# Side-chain swaps in a nanobody modelled against a TIGR02301 family protein

The target was a TIGR02301 family protein from unclassified Oceanicaulis, possibly a single domain of it.

Target sequence: MRPLILAFGLMLAFAPLGEAQKLVRPPEYQDPYPVESLARVMGEMHYLDFACKGRQSQAWRDAMVELLDHEAPTRGGYRQRLVDRFNEGFRIQERRSPRCGAEEEMVRQTLAIEGEALSEQLRRTYLQ

Starting binder, a nanobody numbered sequentially along its chain: EVQLVESGGGLVQAGGSLRLSCVASGINANLYRAAWYRQPPGNERDWVATIASRYTGYADSVKGRFTVSRDNAKNTLYLQMNSLEPEDTATYYCWDFDSDIWGQGTLVTVSS

Modelled complex:
């Protein structure tokens, strides 16, 4: 159930686009802990929203709850490790303290690429 | 002491190719998460390409023409630019995400 649900959720996210994306495939290397890395990226994004879009934004925290419910629905060490990675990501960007505006957008752009790549890795893993 | 040094810019005819290099020195600039930006004359700095977790992403205007890559052994980030157009004329900058350090830039001029 859990692997099938994650695979279906990831499959519903279409990335539009043309021929060039199909020609440039991800490298042979894959992240060994993609769910933990994704949790960290979500934490980094959450700080950016907290600092620059206001404390009311909960989009990344809500996404993290969904990740936890799919990947680690039972309380235990793995669930806690994912929470720890999210909080680590938040602290990384908190220490960096990017200025809102252009600097924040540069940081956000890089994190978006990383997060999209991790999500695509998970999708391929579950479909195969 | 930590620097990013871009090179490989120059004058090229439309349709030509260039390969830019960005060499990182020092222990804090790792180019593991890194990006190329460019600043056309009289304009703001625009995103070009990013490498992160060995995955790559590109601005729509350069997809299929530009390829970003990294050589870990040389601590070097590359931008292979093919099918260059006059609109690609800009100063190209390398940026290391983790250290938040920019290079000084390398000028690319694409003539008709």
């Amino acid at each position: 159930m859990r692997p099938l649900i994650l695979a279906f959720g990831l499959m519903l996210a279409f990335a539009p686009l043309g021929e060039a994306q199909k020609l440039v495939r991800p490298p042979e290397y894959q992240d060994p802990y993609p769910v933990e890395s994704l949790a960290r990226v979500m934490g980094e994004m959450h700080y950016l929203d907290f600092a620059c879009k206001g404390r009311q934004s909960q989009a990344w925290r809500d996404a993290m709850v969904e990740l936890l419910d799919h990947e680690a629905p039972t309380r235990g060490g793995y669930r806690q490790r994912l929470v720890d990675r999210f909080n680590e990501g938040f602290r990384i960007q908190e220490r960096r303290s990017p200025r809102c505006g252009a600097e924040e957008e540069m940081v956000r752009q890089t994190l978006a690429i990383e997060g999209e790549a991790l999500s695509e890795q998970l999708r391929r893993t579950y479909l195969q | 002491e930590v620097q990013l040094v871009e090179s490989g810019g120059g004058l090229v005819q439309a349709g030509g190719s260039l390969r830019l290099s960005c060499v990182a020195s020092g222990i804090n600039a790792n180019l593991y998460r890194a990006a190329w930006y460019r600043q056309p004359p009289g304009n703001e700095r625009d995103w070009v390409a990013t490498i992160a977790s060995r995955y790559t992403g590109y601005a729509d205007s350069v997809k299929g023409r530009f390829t970003v890559s990294r050589d870990n052994a040389k601590n070097t980030l590359y931008l292979q630019m093919n099918s260059l157009e006059p609109e690609d004329t800009a100063t190209y900058y390398c940026w290391d995400f983790d250290s938040d350090i920019w290079g000084q830039g390398t000028l690319v001029t694409v003539s008709s």

All structures and effects on binding were computed, and none was measured.

## Mutant 1

Here Asp98 to Gln, in the binder's CDR3, lowered predicted binding. Asp98 had only grazed target Arg96, yet the mutant could not be placed reliably on the target. Losing a negative charge near that arginine may have mattered. The starting sequence remained the working design.

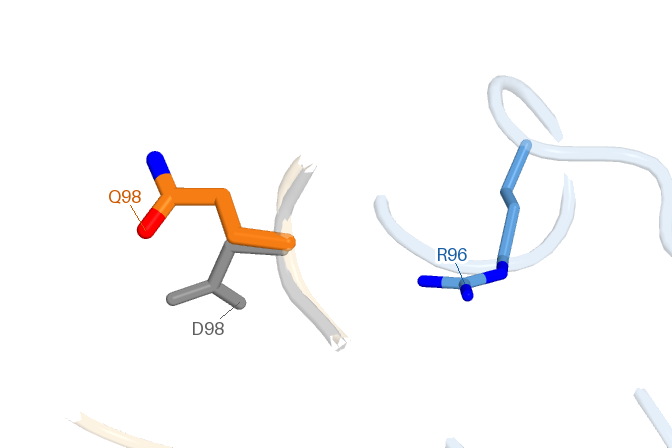
Asp98 to Gln overlaid on the earlier pose near target Arg96, with the old side chain gray, the new one orange and target residues blue. Dashes in these pictures mark polar contacts in a single prediction; the text goes by what most predictions agree on, which may be fewer bonds.

## Mutant 2

When Tyr55 to Asn (CDR2), Phe97 to Tyr and Asp100 to Lys (both CDR3) were introduced, predicted binding improved, and this became the working design. The pose shifted. Asn55 still lay against target Ala117 but lacked the tyrosine's hydrogen bonds to target Gln121 and Arg124. Tyr97 added a hydrogen bond to target Gln93.

Asp100 had paired with target Arg96 while sitting close to the like-charged Glu103. Lys100, though near Arg96, formed a salt bridge with target Glu104 and hydrogen bonds to Ser97 and the Arg96 backbone. A positive charge plausibly suited this acidic patch, but no swap was tested alone.

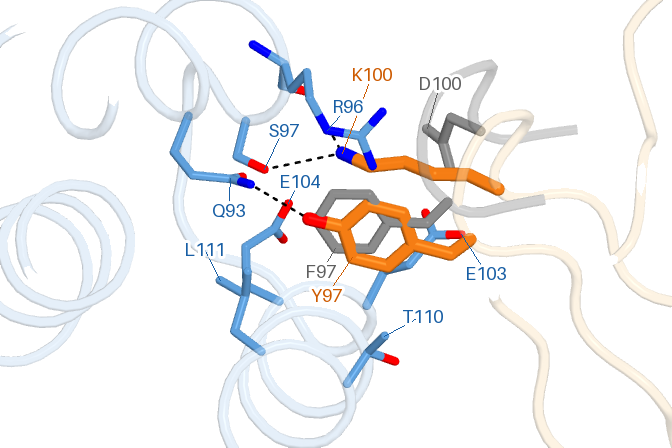
Phe97 to Tyr and Asp100 to Lys with target Gln93, Arg96, Ser97, Glu103 and Glu104.

## Mutant 3

The mutant with Arg33 to Pro (CDR1), Ala52 to Glu and Asn55 to Ser (both CDR2) was set against the working design, and its predicted binding was far inferior. No dependable pose emerged, and it was dropped. Proline could not preserve Arg33's salt bridge to target Glu114, and Glu52 would have brought a negative charge beside that same glutamate. Either could have contributed.

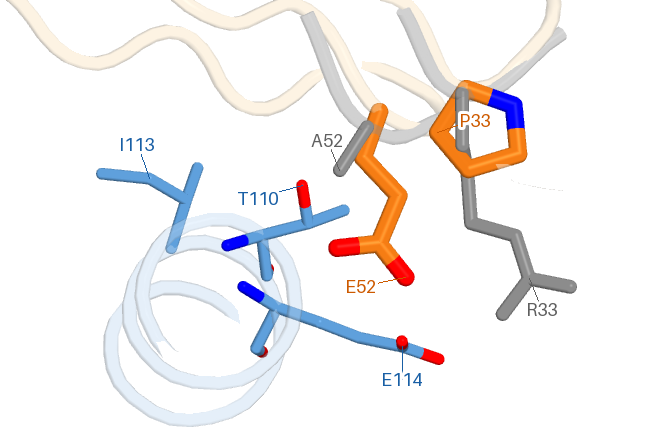
Ala52 to Glu and Arg33 to Pro overlaid on the earlier pose, with target Thr110, Ile113 and Glu114.

## Mutant 4

Here Arg33 to Phe sharply lowered predicted binding, left the pose uncertain and was not kept. The arginine had rested on target Thr110 and paired with Glu114. An aromatic ring could offer packing but no charge, suggesting that the salt bridge outweighed any repulsion from nearby target Arg40.

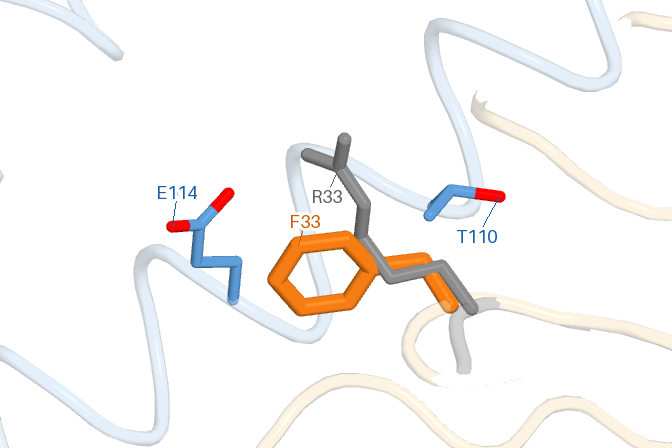
Arg33 to Phe with target Thr110 and Glu114.

## Mutant 5

With Ala52 to Ser and Tyr97 to Arg introduced, predicted binding weakened greatly, and the working design stood. No reliable complex was obtained. Ala52 had made little contact, whereas Tyr97 had packed against target Arg96, Val107 and Thr110. A flexible, charged arginine may have been a poor substitute for that ring.

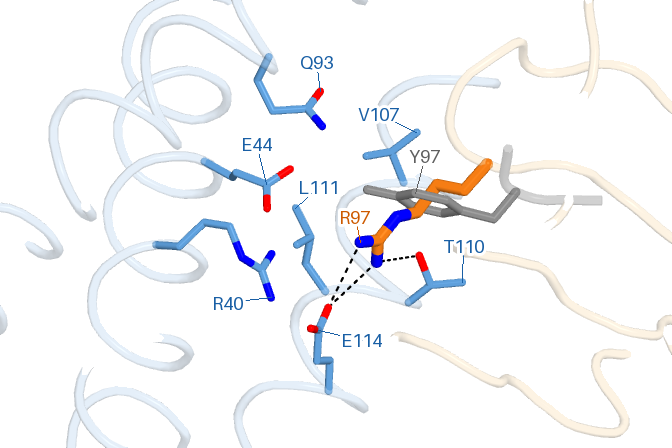
Tyr97 to Arg with target Glu44, Gln93, Val107, Thr110 and Glu114.

## Mutant 6

Compared with the working design, the Tyr97 to Lys mutant was far inferior in predicted binding and was discarded. It too lacked a credible pose. This single swap suggested that a positive charge was unwelcome between target Arg96 and the nonpolar Val107, where the tyrosine had packed.

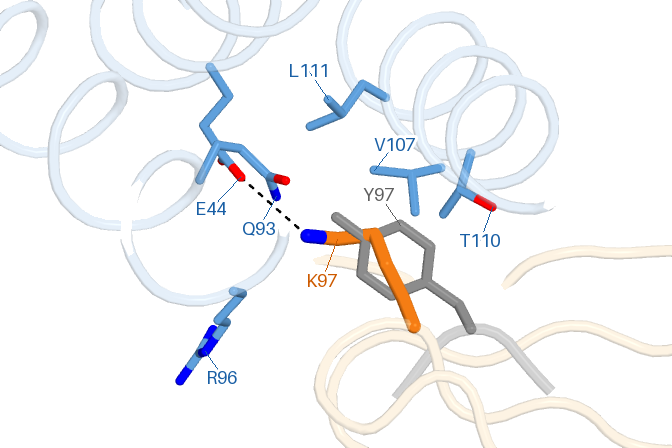
Tyr97 to Lys with target Gln93, Arg96, Val107 and Thr110.

## Mutant 7

Here Ala52 to Val raised predicted binding and was carried forward. Alanine had scarcely reached the target helix, while valine packed against its Ile113 and Glu114. The added methyl groups probably filled a small gap. The gain came even though binder Lys100 lost its bonds to target Ser97 and Glu104.

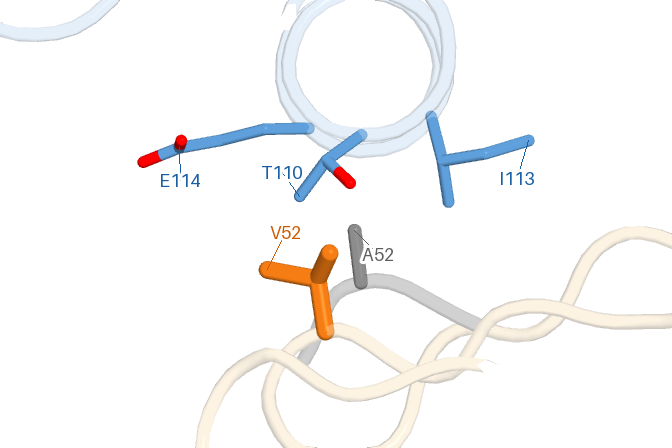
Ala52 to Val with target Thr110, Ile113 and Glu114.

## Mutant 8

On introducing Thr50 to Ile and Gly57 to Ile in CDR2, along with Asp98 to Gln, predicted binding improved, giving a new working design. Ile50 kept the threonine's contacts with target Thr110 and Ile113. Gly57 had only brushed Ile113, but Ile57 packed against it and against target Tyr29 and Ala117, plausibly burying more nonpolar surface.

The pose shifted, and Gln98 bonded through its backbone to target Arg96, while binder Asn55 gained a hydrogen bond to the target's Gln30 backbone. Gln98 had been unfavorable alone in the starting sequence, so either its effect depended on context or the isoleucines outweighed it.

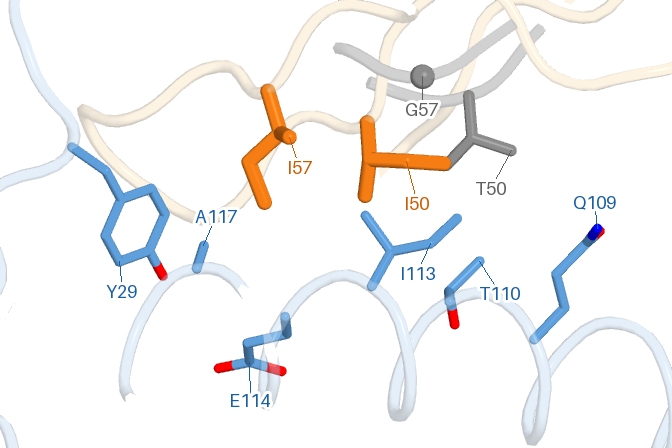
Thr50 to Ile and Gly57 to Ile with target Tyr29, Thr110, Ile113 and Ala117.

## Mutant 9

The mutant combining Tyr97 to Leu, Gln98 to Asp and Lys100 to Asn proved inferior to the working design in predicted binding and was set aside. Leu97 still touched target Thr110 but lost the tyrosine's packing on Arg96 and Val107 and its hydrogen bonds to Glu44 and Gln93. Asp98 hardly reached target Arg96. Asn100 bonded only to target Glu103, where the lysine had spanned Arg96, Ser97 and Glu104. Thinner CDR3 contact probably explained the loss.

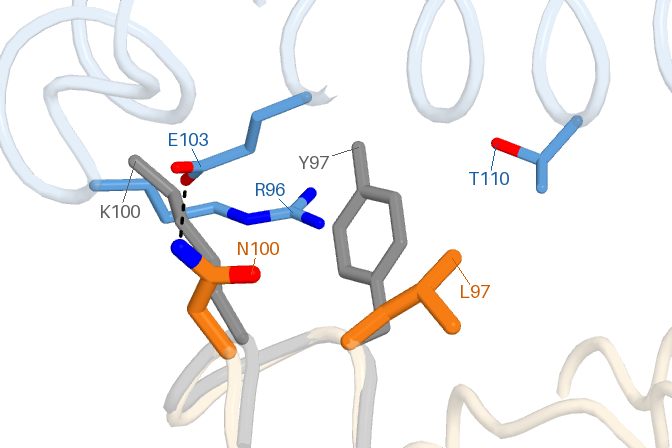
Tyr97 to Leu and Lys100 to Asn, with the old binder overlaid on the new pose, near target Arg96, Glu103 and Thr110.

## Mutant 10

Here Arg33 to Lys, Asn55 to Asp and Lys100 to Gln lowered predicted binding steeply, so none was retained. The pose was unresolved. Lys33 preserved charge but shortened the reach toward target Glu114, Asp55 lacked an amide to donate to the target's Gln30 backbone, and Gln100 could form no salt bridge with target Glu104. Their effects could not be separated.

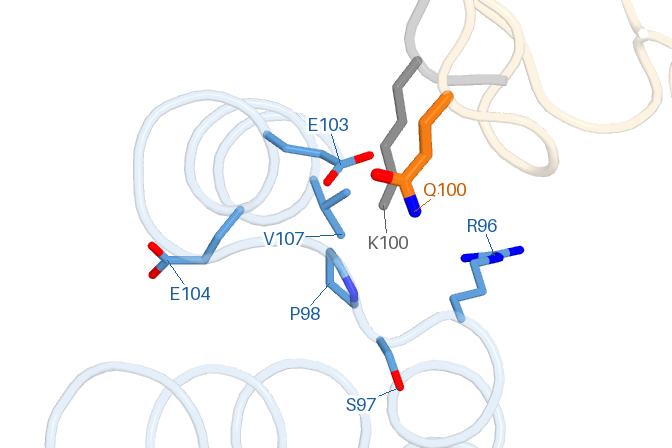
Lys100 to Gln with target Arg96, Ser97, Glu103 and Glu104.

## Mutant 11

Once Ile50 to Thr, Val52 to Lys and Arg54 to Leu were made in CDR2, predicted binding weakened greatly, and the working design was unchanged. The mutant had no trustworthy pose. Arg54 had held no stable contact, but Ile50 and Val52 had packed on target Thr110, Ile113 and Glu114. Lysine may have been too long for position 52, despite the opposite charge on Glu114.

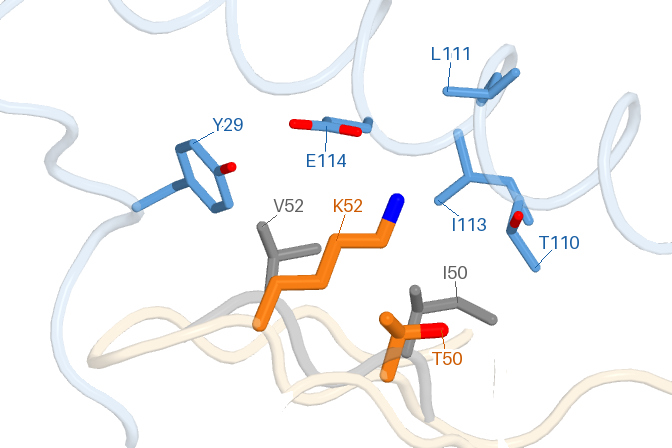
Val52 to Lys and Ile50 to Thr overlaid on the earlier pose, with target Thr110, Ile113 and Glu114.

## Mutant 12

Set against the working design, the mutant with Asn55 to Ser and Ile57 to Val was far inferior in predicted binding and went no further. Ser55 preserved the contacts with target Tyr29 and the Gln30 backbone, while the shorter Val57 lost target Ala117. Across the interface, binder Tyr97 disengaged from target Arg96. The modest local changes did not readily explain so large a drop.

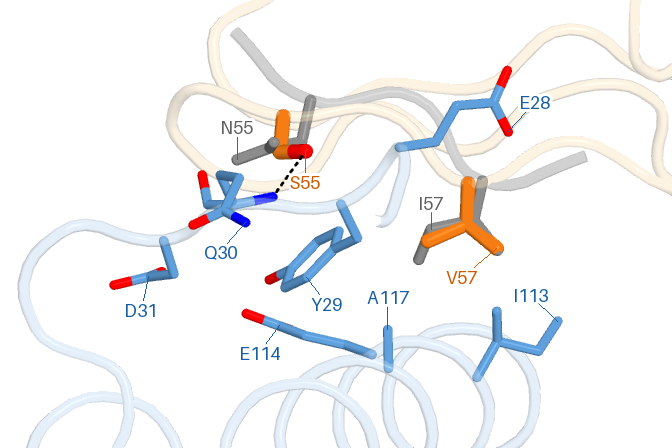
Ile57 to Val and Asn55 to Ser with target Tyr29, Gln30, Ile113 and Ala117.

## Mutant 13

Here Ser53 to Asp (CDR2) and Ser99 to Asn (CDR3) raised predicted binding, and both entered the working design. Neither serine had made lasting contact, nor did Asp53, but the longer Asn99 formed a hydrogen bond with target Arg96. Binder Arg33 also regained a salt bridge to target Glu44, while binder Tyr97 lost its bonds to target Gln93 and Arg96. The gain may therefore have been partly indirect.

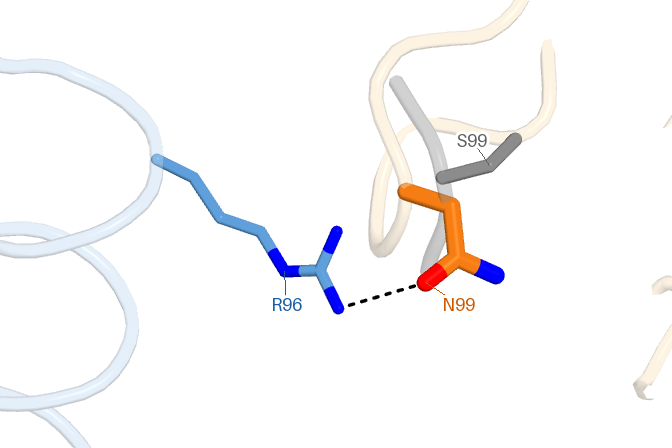
Ser99 to Asn near target Arg96, with the old binder overlaid on the new pose.

## Mutant 14

When Ile50 to Asn and Tyr58 to Leu were introduced in CDR2, predicted binding weakened, and both were rejected. Asn50 traded packing on target Thr110 and Ile113 for a hydrogen bond to the Thr110 backbone, probably a poor exchange on a largely nonpolar surface. Leu58 lost the tyrosine's faint contact with target Pro26.

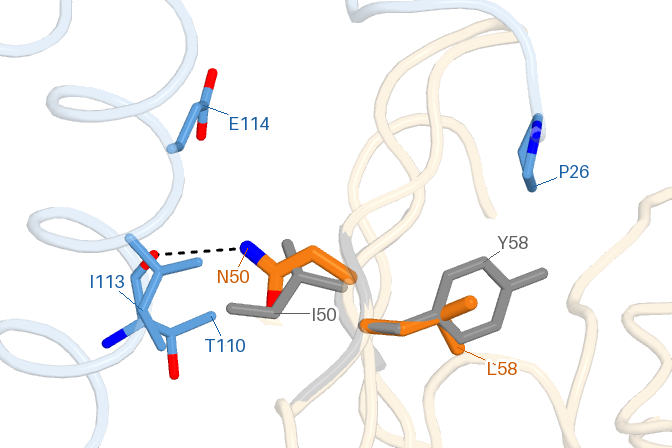
Ile50 to Asn and Tyr58 to Leu with target Pro26, Thr110 and Ile113.

## Mutant 15

The mutant with Ile50 to Leu, Val52 to Thr and Asn99 to Arg was far inferior to the working design in predicted binding and was not adopted. Leu50 lay on target Ile113 and Glu114 but left Thr110, and Thr52 kept the valine's contact with Glu114 using a more polar group. Arg99 lost the hydrogen bond to target Arg96, perhaps through charge repulsion.

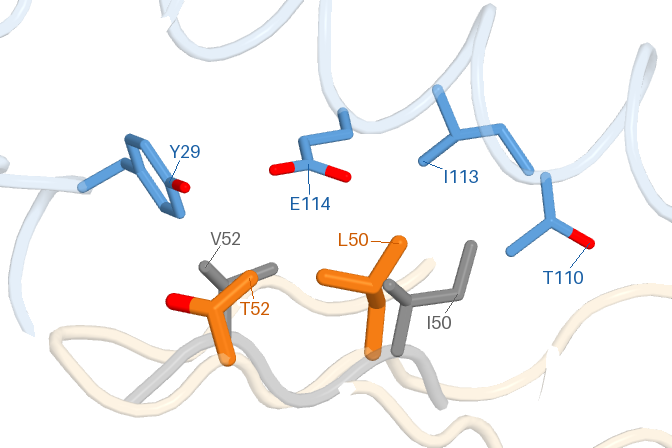
Ile50 to Leu and Val52 to Thr with target Thr110, Ile113 and Glu114.

## Mutant 16

Here Ile50 to Leu, Tyr58 to Thr and Tyr97 to Asn lowered predicted binding, leaving the working design in place. Leu50 again moved off target Thr110, and Thr58 did not reach target Pro26. Asn97 touched target Val107 and Thr110 but lacked the hydrogen bond that the tyrosine had by then formed with Glu114. Binder Ile57 also lost target Ile113, suggesting a looser fit along the helix.

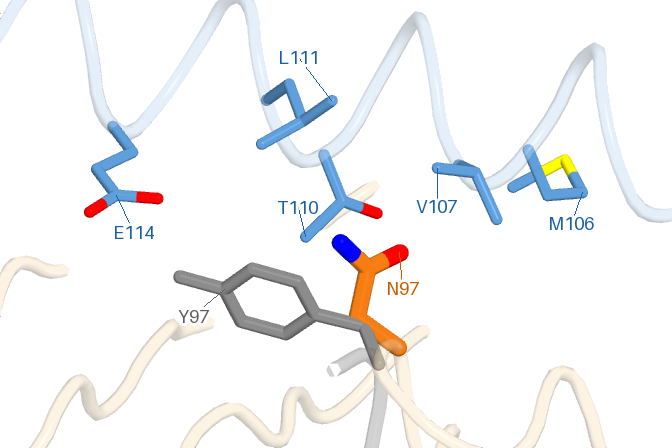
Tyr97 to Asn with target Val107, Thr110 and Glu114.

## Mutant 17

With Ile50 to Thr and Val52 to Ala introduced, predicted binding weakened, and neither reversion was kept. Both smaller side chains only skimmed the target helix around Ile113 and Glu114, where their predecessors had packed. This agreed with the earlier single swap at position 52 and suggested a need for moderate nonpolar bulk.

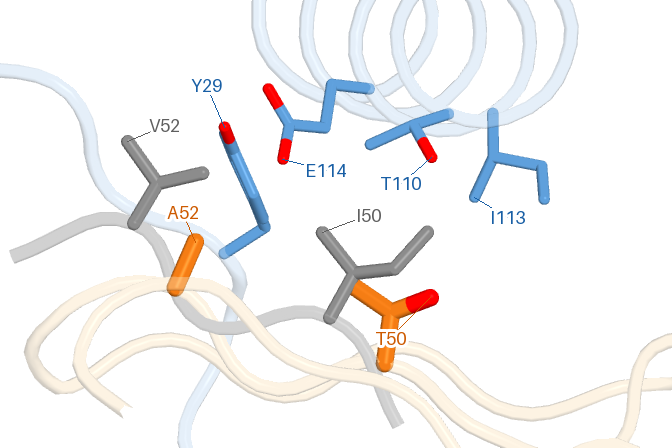
Ile50 to Thr and Val52 to Ala with target Thr110, Ile113 and Glu114.

## Mutant 18

Against the working design, the Asn55 to Phe mutant was far inferior in predicted binding and was discarded. The ring touched more of the target loop, from Tyr29 to Pro32, but could not reproduce the asparagine's hydrogen bond to the Gln30 backbone. The wider contact apparently did not compensate. Binder Trp95 also lost its bond to target Glu103.

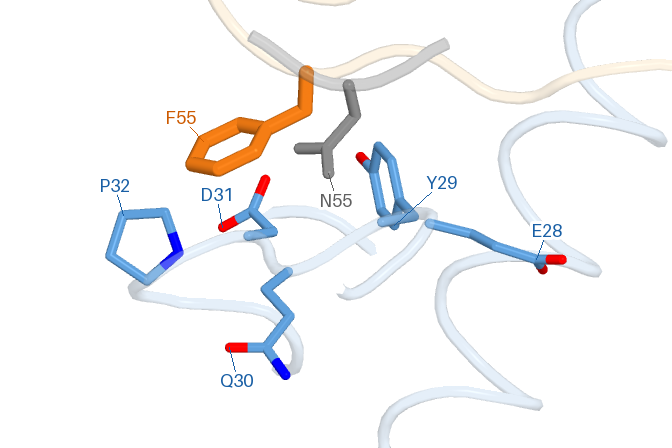
Asn55 to Phe with target Tyr29, Gln30, Asp31 and Pro32.

## Mutant 19

Here Asn55 to Phe, Gln98 to Asp and Lys100 to Asn greatly lowered predicted binding and were not retained. Phe55 touched only target Tyr29, and position 98 stayed at the fringe of target Arg96. Asn100 engaged target Glu103 but gave up Arg96, Ser97 and Glu104. Binder Arg33 also lost its salt bridge to target Glu114. Since Phe55 alone had caused a large drop, the CDR3 swaps' share was unclear.

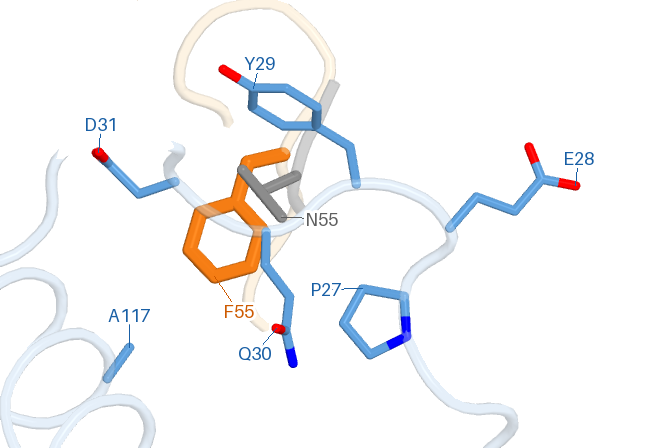
Asn55 to Phe with target Glu28, Tyr29, Gln30 and Ala117.

## What the predictions favored

Mutant 13 was the best design overall, with a confidently modelled interface and far better predicted binding than the start.

Final sequence: EVQLVESGGGLVQAGGSLRLSCVASGINANLYRAAWYRQPPGNERDWVAIIVDRNTIYADSVKGRFTVSRDNAKNTLYLQMNSLEPEDTATYYCWDYQNKIWGQGTLVTVSS

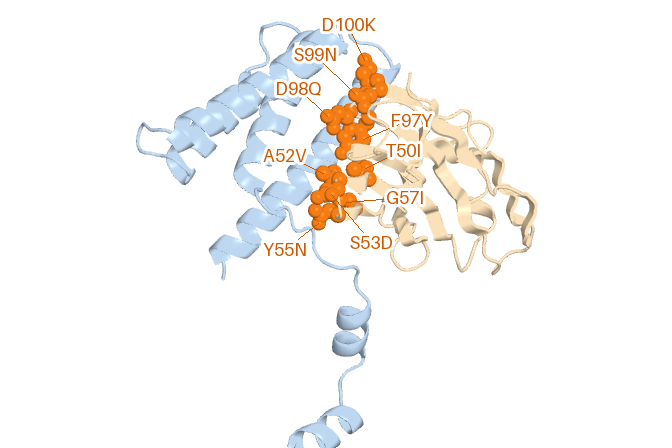
The final complex, with the target pale blue, the binder pale orange and side chains that differ from the start as orange spheres.

The predictions favored compact, branched nonpolar side chains at binder positions 50, 52 and 57, covering target Thr110, Ile113, Glu114, Ala117 and Tyr29. Only Val52's benefit was shown in isolation. Binder Tyr37, Trp95 and Trp102, which were never varied, packed around target Met106.

Around this core, the predictions favored Arg33 pairing with target Glu44 and Glu114, and a small hydrogen-bond donor, Asn55, at the target's Gln30 backbone. In CDR3 they favored the uncharged ring of Tyr97 over target Thr110, Asn99 bonding to target Arg96, and Lys100 reaching target Glu104.

The clearest choices to avoid, each tested alone, were phenylalanine at binder position 33 or 55 and lysine at 97. Combined swaps also argued, less firmly, against charge at 52, polar residues at 50, a shorter side chain at 57 and removing the positive charge at 100.